Side-chain replacements in an antibody Fv against ATP synthase subunit epsilon

The target was the F0F1 ATP synthase subunit epsilon from Cryptobacteroides: MKLVIVSPTRTLCSTETDEVTFPGSAGRFTVLTGHAPLLSSLSAGEITYTSGKDRTVIAVKSGVVRVKDDNIEACVVTAEGDKR

The starting antibody Fv, with each chain numbered sequentially, was: VH: QVQLPESGPRLVKPSETLSLTCSVSGESIKKSRAFWTWIRQHPGKGLEWIGNIFLPGFTWYSPSLKTRLTISIDTSKNQFYLRLNSATAADTAVYYCARVSFEKISPKGVANLMDVWGQGTTVTVSS VL: DIVMTQSPLSLPVTPGEPASISCRSSQSVLDSNGNNYLDWYLQKPGQSPQLLIYLASNRFSGVPDRFSGSGSGTYFTLKISRVEAEDVGVYYCMQSHYEVITFGQGTKVEIK

Co-folded model of the target and the binder:
């Protein structure tokens, strides 16, 4: 799967992955290869993905994710980028 | 080589819509993972970010312009657009389009490069 | 709102001499991975802006070695070791760490 995560101003992640977990508004969910098309909002929490043996965590305040044809595109506001 | 010419009317009347086109050549918007950006520069002043669009159509706007601003893409024409409603004299500026590409620099690091700019187009809002 | 403040706003220089421009952000632009999302641009007279430095200290492709960037967090410096006539124009710092992009006011570098 191709994973792209962006903030309003920059690309945060562009990588190949076999598994990514999102903090969906209705609960955490995991995307694997062959996942059906999906459009979901994200609540505050962590995006977690694995690339090879590396595990990466991105803390987010909010966002949206689109899944289609093993392409995962997430647009997020990160906890660090929140200027409250 | 990527080029981003801006085009549109150079004179806009107050209360009308300011509309600009950025024509992208040398790169496909549909296939790109870039941000497509509008920047403006008021006479004798510095640069002001207007907004970004990322395929598949996610847009972000400057808070000061958000209520009047629309940025959109037409992948079949390889163009992206700026619409600014209810124009005033304060919208008089040179308008630039730009591309923000990215480069992976480490396992967790991504460089973001606003590396291609259009030549700019002057828009005057005057009666 | 994050504010980017440049100093000086006007910088007359003699060719062959060094120049230094500072940029201060009202909030840190350093992320938890140690990256400073602070870029420098040059707008030559009558031209579009061009990228010089990204991530505080990395020279963009084709940018001469006389340009260098440094700093972290809230305070950044662009240095030109030996100013050439082609270096005149307005220099801008820019941050992209937060939900908006913000430019400094610009520093006009000109030959005196």
């Amino acid at each position: 799967m191709k994973l792209v995560i962006v903030s309003p101003t920059r690309t945060l992640c562009s990588t190949e992955t076999d598994e990514v977990t999102f903090p969906g508004s209705a609960g955490r969910f995991t995307v694997l290869t062959g996942h059906a098309p999906l459009l979901s909002s994200l609540s505050a929490g962590e995006i977690t993905y694995t690339s090879g043996k590396d595990r990466t965590v991105i803390a987010v305040k909010s966002g949206v994710v689109r899944v289609k044809d093993d392409n995962i595109e997430a647009c997020v506001v990160t906890a660090e980028g929140d200027k409250r | 080589q990527v080029q981003l010419p801006e085009s549109g009317p150079r004179l806009v009347k107050p209360s009308e819509t300011l509309s600009l086109t950025c024509s992208v050549s040398g790169e496909s918007i549909k296939k790109s993972r870039a941000f497509w950006t509008w920047i403006r520069q008021h006479p004798g002043k510095g640069l002001e970010w207007i907004g970004n669009i990322f395929l598949p159509g996610f847009t972000w706007y400057s808070p000061s312009l958000k209520t009047r601003l629309t940025i959109s893409i037409d992948t079949s024409k390889n163009q992206f657009y700026l619409r600014l409603n209810s124009a005033t004299a304060a919208d008089t500026a040179v308008y630039y389009c730009a591309r923000v590409s990215f480069e992976k620099i480490s396992p967790k690091g991504v460089a973001n490069l606003m590396d291609v700019w259009g030549q700019g187009t002057t828009v005057t809002v005057s009666s | 709102d994050i504010v980017m403040t440049q100093s000086p706003l006007s910088l007359p220089v003699t060719p062959g001499e060094p120049a230094s421009i500072s940029c201060r952000s009202s909030q840190s632009v350093l992320d938890s991975n140690g990256n400073n999302y602070l870029d420098w641009y040059l707008q030559k007279p009558g031209q579009s802006p061009q990228l010089l430095i990204y991530l505080a200290s990395n020279r963009f492709s084709g940018v001469p070695d006389r340009f260098s960037g440094s700093g972290s967090g809230t305070y950044f410096t662009l240095k030109i070791s030996r100013v050439e006539a082609e270096d005149v124009g307005v220099y801008y710092c820019m941050q992209s760490h937060y939900e908006v992009i913000t430019f400094g006011q610009g520093t006009k570098v000109e030959i005196k």

The structures and binding effects described here, however plausible, were computed rather than measured.

In the first step, heavy-chain H:Phe58 was changed to Ile and H:Asn112 to Lys. Introduced into this binder, the pair was a large predicted setback. H:Phe58 had rested on target residues Val64 and Cys75 (target residues carry no prefix), while H:Asn112 had lain against Arg10 and Thr11 and hydrogen-bonded to the Thr11 backbone. The variant could not be placed reliably, but losing a ring and bringing a positive charge near Arg10 were both possible causes.

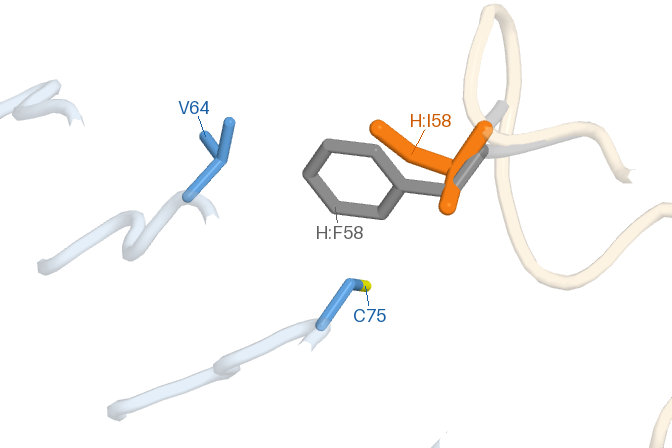
H:Phe58 to Ile, overlaid on the earlier pose near Val64 and Cys75, with the old side chain gray, the new one orange and target residues blue. Dashes in these pictures mark polar contacts in a single prediction; the discussion ignores those that don't recur across predictions.

The next step combined light-chain L:Asp31 to Gly with L:Ser96 to Phe. In the modelled complex, this change was strongly affinity-reducing. L:Asp31 had sat near the like-charged Glu80, and the backbone of L:Ser96 had hydrogen-bonded to Thr9 and Arg10. No dependable pose emerged, though a bulky ring might have crowded that close approach.

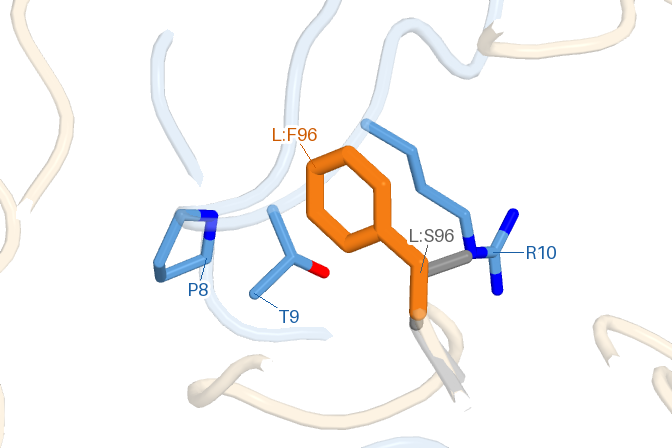
L:Ser96 to Phe, overlaid on the earlier pose near Pro8, Thr9 and Arg10.

Once H:Val110 to His and L:Ile101 to Asn were made, the binder was predicted to grip more loosely than the best design so far. In CDR-H3, the histidine kept Thr11 but traded Leu12 for Cys13 and Ser14. The asparagine still touched Thr9. H:Asn112 gained a hydrogen bond to Thr11, while H:Trp60 lost Cys75. Exchanging two hydrophobic side chains for polar ones may have cost more than the new bond returned.

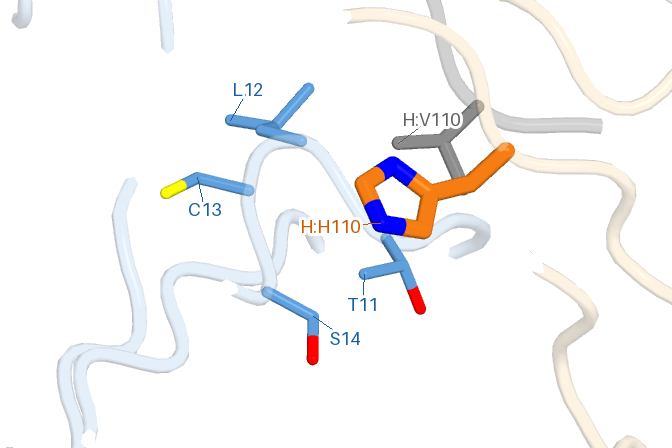
H:Val110 to His, with Thr11, Leu12, Cys13 and Ser14.

The variant with H:Arg33 to Ser and H:Trp60 to Phe showed essentially unchanged predicted binding. In CDR-H1, the serine gave up the arginine's contact with Val4 and found no steady partner. In CDR-H2, the phenylalanine covered Pro8 and Cys75 as tryptophan had, suggesting that a smaller ring could serve there. Neither replacement was kept.

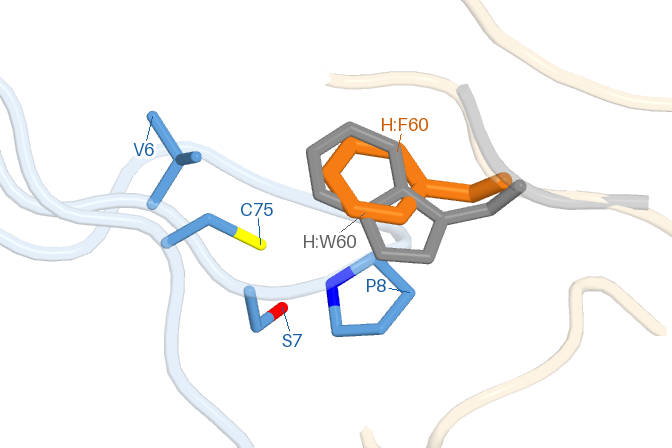
H:Trp60 to Phe, with Val6, Ser7, Pro8 and Cys75.

For H:Phe102 to Leu with L:Glu99 to Phe, the prediction was a heavy loss. H:Phe102 had leaned on Thr11 and Ser14, and L:Glu99 on Pro8 and Val77, close to the like-charged Asp82. Any relief of that repulsion did not rescue the pair, and without a trustworthy pose the cause remained open.

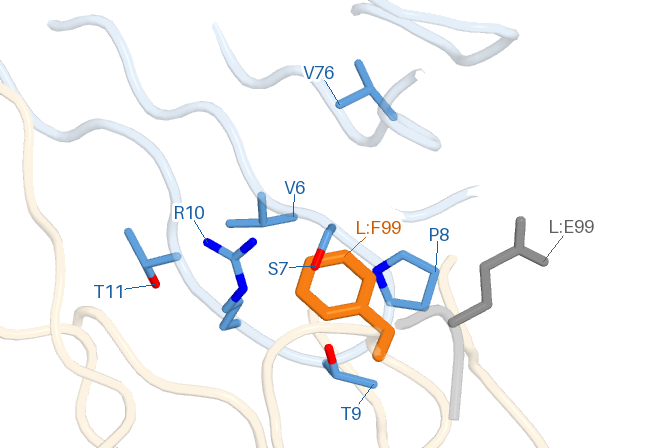
L:Glu99 to Phe, overlaid on the earlier pose near the target stretch from Val6 to Thr11.

Introduced together, H:Phe54 to Trp, H:Pro56 to Thr and H:Phe102 to Leu were a severe computed setback. The original CDR-H2 residues had met Val6 and Arg66, respectively, and the variant's position was uncertain. A larger ring or the loss of a stiffening proline could have disturbed that loop, although Leu at H:102 was also common to this step and the previous one.

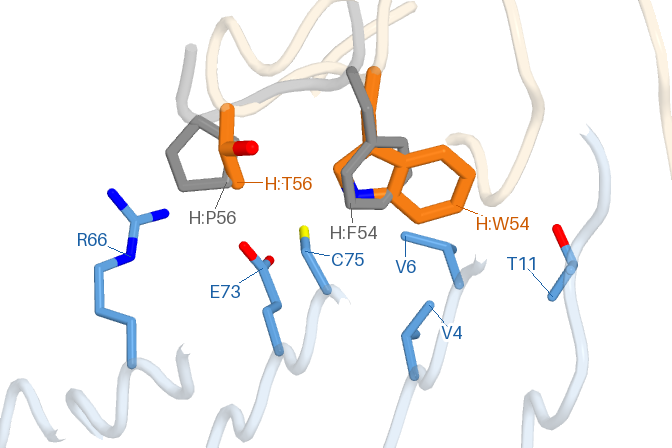
H:Phe54 to Trp and H:Pro56 to Thr, with Val4, Val6, Arg66, Glu73 and Cys75.

In the modelled complex, H:Phe58 to Trp with L:His97 to Gly was roughly affinity-neutral. The tryptophan left Val64 but spread across Val6, Glu73, Ala74 and Cys75. H:Phe54 gained Val4 and H:Trp60 gained Ser7, while H:Val110 lost Thr11. The glycine only grazed Arg10, whereas histidine had hydrogen-bonded to it and rested against Glu80. A gain in one chain may have offset a loss in the other, and the pair was set aside.

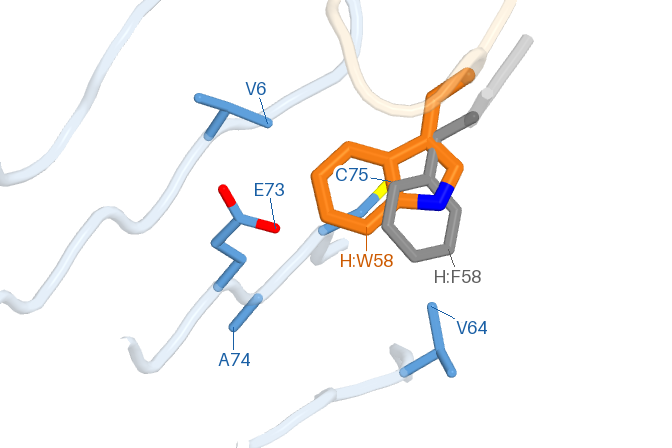
H:Phe58 to Trp, with Val6, Val64, Glu73, Ala74 and Cys75.

With H:Asn112 to Ala, L:Tyr37 to Asp and L:Glu99 to Leu, the binder was expected to hold the target far more loosely. H:Asn112 and L:Tyr37 had both flanked Arg10, the tyrosine also hydrogen-bonding to it. Shortening both may have left the arginine poorly supported despite the added negative charge. No credible pose was available to separate this from the effect of leucine near Pro8.

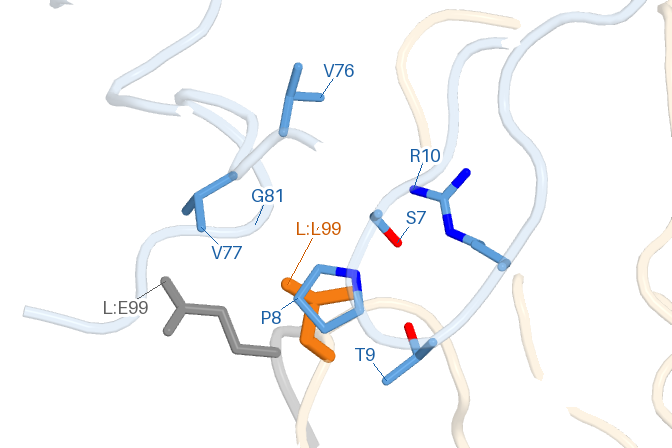
L:Glu99 to Leu, overlaid on the earlier pose near Pro8, Val77 and Gly81.

The variant carrying H:Arg33 to Ser, H:Phe35 to Tyr and L:Glu99 to Asp showed about the same computed binding. The serine merely brushed Lys2 and Glu73. The tyrosine kept Val6, Thr9 and Arg10, added Pro8 and hydrogen-bonded to the Ser7 backbone. The aspartate exchanged Val77 for a backbone-to-backbone hydrogen bond with Gly81. L:Asp31 formed a salt bridge with Arg10, but L:Ser96 lost its bond to that residue. The new polar contacts brought no net benefit, and the starting design remained the best so far.

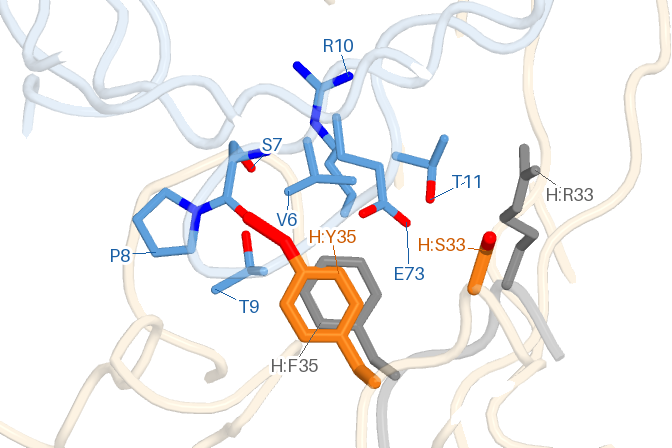
H:Phe35 to Tyr and H:Arg33 to Ser, with Val6 through Thr11 and Glu73.

The predicted result of H:Val110 to Ile with H:Asn112 to Glu was a loss. The isoleucine touched Thr11 but not Leu12. The glutamate kept the bond to the Thr11 backbone and lay against Arg10, yet L:Tyr37 and L:Ser96 both lost their hydrogen bonds to that arginine. Although CDR-H2 gained some packing, the longer, charged side chain may have unsettled the arrangement around Arg10.

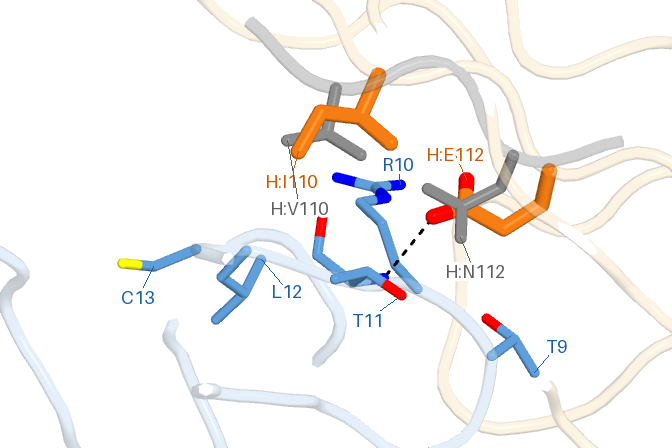
H:Val110 to Ile and H:Asn112 to Glu, with Thr9 through Cys13.

Brought into the binder together, H:Phe58 to Tyr, H:Asn112 to Val and L:Asp31 to Gly were a major predicted setback. The complex could not be modelled with confidence. A valine side chain cannot hydrogen-bond to Thr11, but the added hydroxyl near Val64 and Cys75, or a more flexible CDR-L1, could also have contributed.

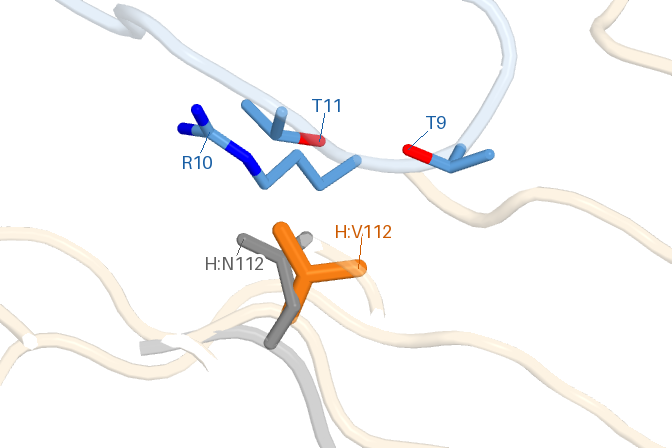
H:Asn112 to Val, overlaid on the earlier pose near Thr9, Arg10 and Thr11.

In the modelled complex, H:Phe102 to Ile with L:Leu30 to Gln was affinity-enhancing. The isoleucine kept Thr11 and released Ser14, while neither residue at L:30 made steady contact. Elsewhere H:Phe35 gained Thr11, H:Phe54 gained Val4 and H:Trp60 gained Val6. The compact, beta-branched side chain may have let these rings settle closer, in a way its isomer leucine perhaps could not, but an indirect effect of the glutamine was also possible. Both replacements were carried forward.

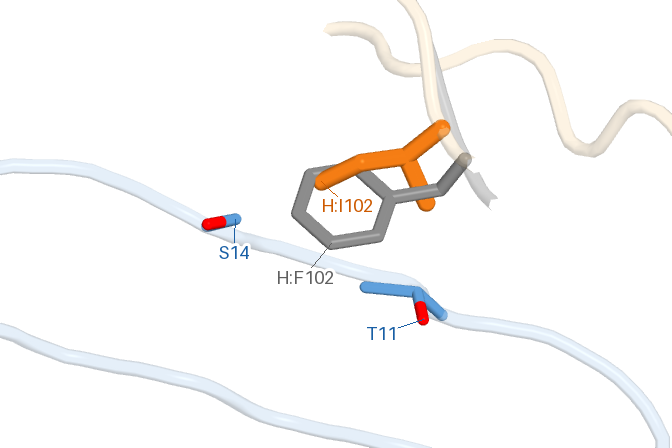
H:Phe102 to Ile, with Thr11 and Ser14.

Once H:Phe35 to Val, H:Trp60 to Tyr and H:Ile102 back to Phe were made, the predicted grip was looser than that of the new best design. The valine only skimmed Thr11, abandoning Val6, Thr9 and Arg10. The tyrosine kept Ser7, Pro8 and Cys75 but lost Val6. The restored phenylalanine regained Ser14, while H:Val110 lost Thr11 and H:Arg33 came near the like-charged Lys2. Removing the ring at H:35 was a likely contributor.

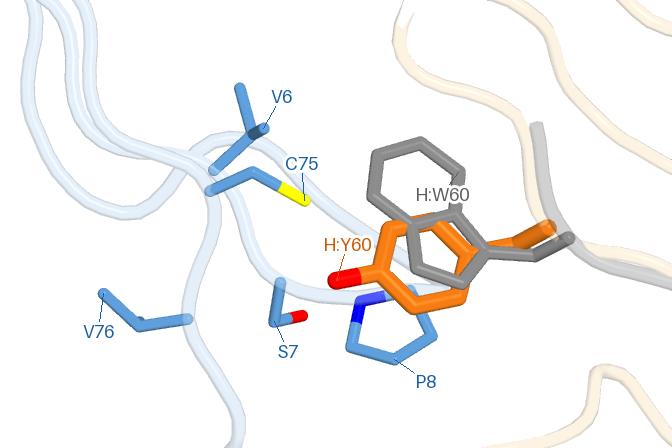
H:Trp60 to Tyr, with Val6, Ser7, Pro8 and Cys75.

The variant with H:Asn52 to Tyr and L:Ser96 to Asp showed much poorer predicted binding. H:Asn52 had hydrogen-bonded to the Pro8 backbone, and L:Ser96 to Thr9 and Arg10. No reliable pose was found, but extra bulk or charge around this target loop may have blocked those bonds.

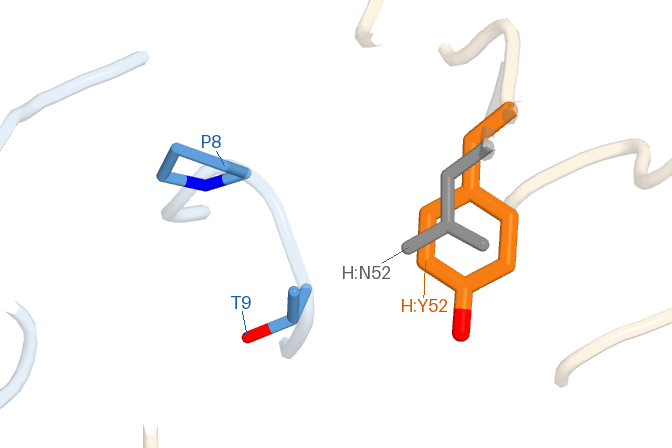
H:Asn52 to Tyr, with Pro8 and Thr9.

For H:Phe54 to Tyr with L:Glu99 to Asp, the prediction was a gain. The tyrosine stayed on Val6, traded Val4 for Glu73 and Cys75, and hydrogen-bonded to Glu73. The shorter acid again kept Pro8 and formed a backbone bond with Gly81, though still near Asp82. H:Phe35 shifted from Thr11 to Pro8, H:Trp49 reached Thr9, and H:Trp60 lost Val6 and Ser7. Either new hydrogen bond may have helped, although the aspartate had earlier been part of a neutral combination. Both replacements were retained.

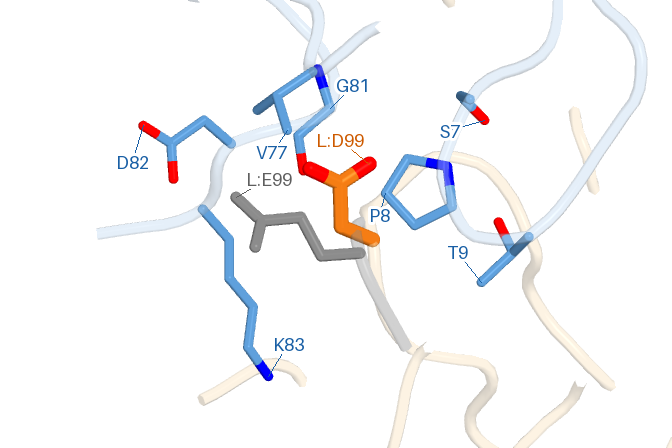
L:Glu99 to Asp, with Pro8, Val77, Gly81 and Asp82.

Introduced into that design, H:Gly57 to Asp, H:Phe58 to Trp and L:His97 to Phe were a predicted improvement. Where glycine had made no steady contact, aspartate formed a salt bridge with Arg66. The phenylalanine at H:58 had by then covered Val6, Ser7, Pro8 and Cys75, whereas tryptophan spanned Val6, Val64, Arg66, Glu73, Ala74 and Cys75. L:Phe97 rested on Glu80 and bonded through its backbone to Arg10, both of which histidine had come to touch only lightly. H:Trp60 regained Val6 and Ser7, while H:Tyr54 lost its bond to Glu73. Charge pairing and broader packing probably outweighed that loss, and all three replacements were kept.

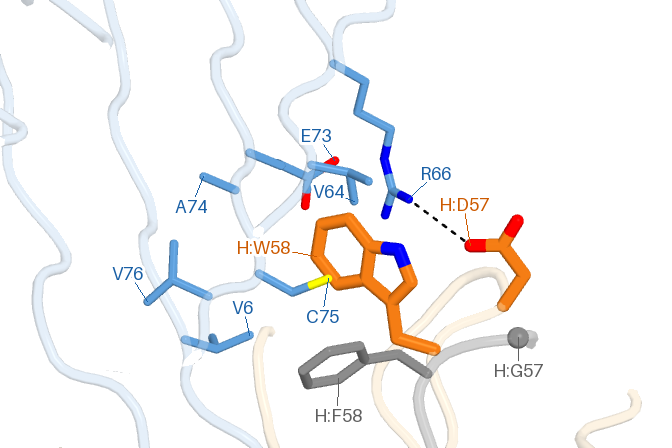
H:Phe58 to Trp and H:Gly57 to Asp, with Val6, Val64, Arg66, Glu73, Ala74 and Cys75.

The best design overall carried H:Tyr54, H:Asp57, H:Trp58, H:Ile102, L:Gln30, L:Phe97 and L:Asp99. It was confidently modelled and predicted to bind far better than the starting Fv: VH: QVQLPESGPRLVKPSETLSLTCSVSGESIKKSRAFWTWIRQHPGKGLEWIGNIYLPDWTWYSPSLKTRLTISIDTSKNQFYLRLNSATAADTAVYYCARVSIEKISPKGVANLMDVWGQGTTVTVSS VL: DIVMTQSPLSLPVTPGEPASISCRSSQSVQDSNGNNYLDWYLQKPGQSPQLLIYLASNRFSGVPDRFSGSGSGTYFTLKISRVEAEDVGVYYCMQSFYDVITFGQGTKVEIK

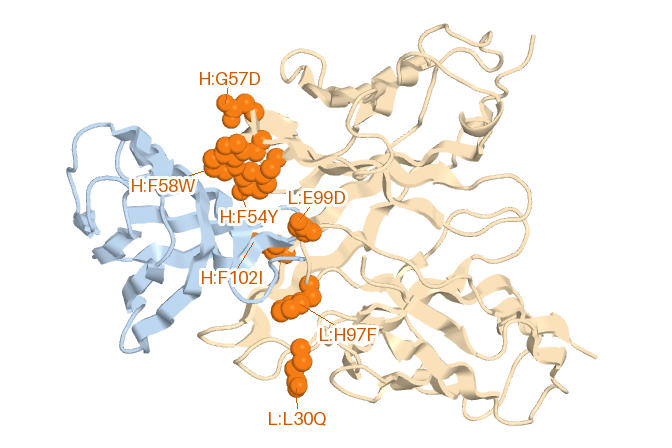
The final complex, with the target pale blue, the binder pale orange and side chains that differ from the start as orange spheres.

Because replacements were always made in groups, the predictions supported patterns more than single residues. On the target's strand surface around Val6, Val64 and Cys75, they favored aromatic cover from H:Phe35, H:Tyr54, H:Trp58 and H:Trp60, with some tolerance for Tyr at H:35 and Phe at H:60. At its edge they favored opposite charges, with H:Asp57 facing Arg66 and, in the final model, the apparently dispensable H:Arg33 facing Glu73.

Around Pro8 to Thr11, the predictions favored keeping the small hydrogen-bonding residues H:Asn52, H:Asn112 and L:Ser96, with L:Tyr37 against Arg10 and isoleucines at H:102 and L:101. Toward Glu80 to Lys83, they favored rings at L:97 and L:98, a short acid at L:99, and the bonds from L:Ser32 to Glu80 and L:Asp1 to Lys83. They disfavored every combination that replaced H:Asn52, H:Asn112, L:Ser96 or H:Val110, removed the ring at H:35 or H:58, or put Leu at H:102, Gly at L:31 or a hydrophobic side chain at L:99.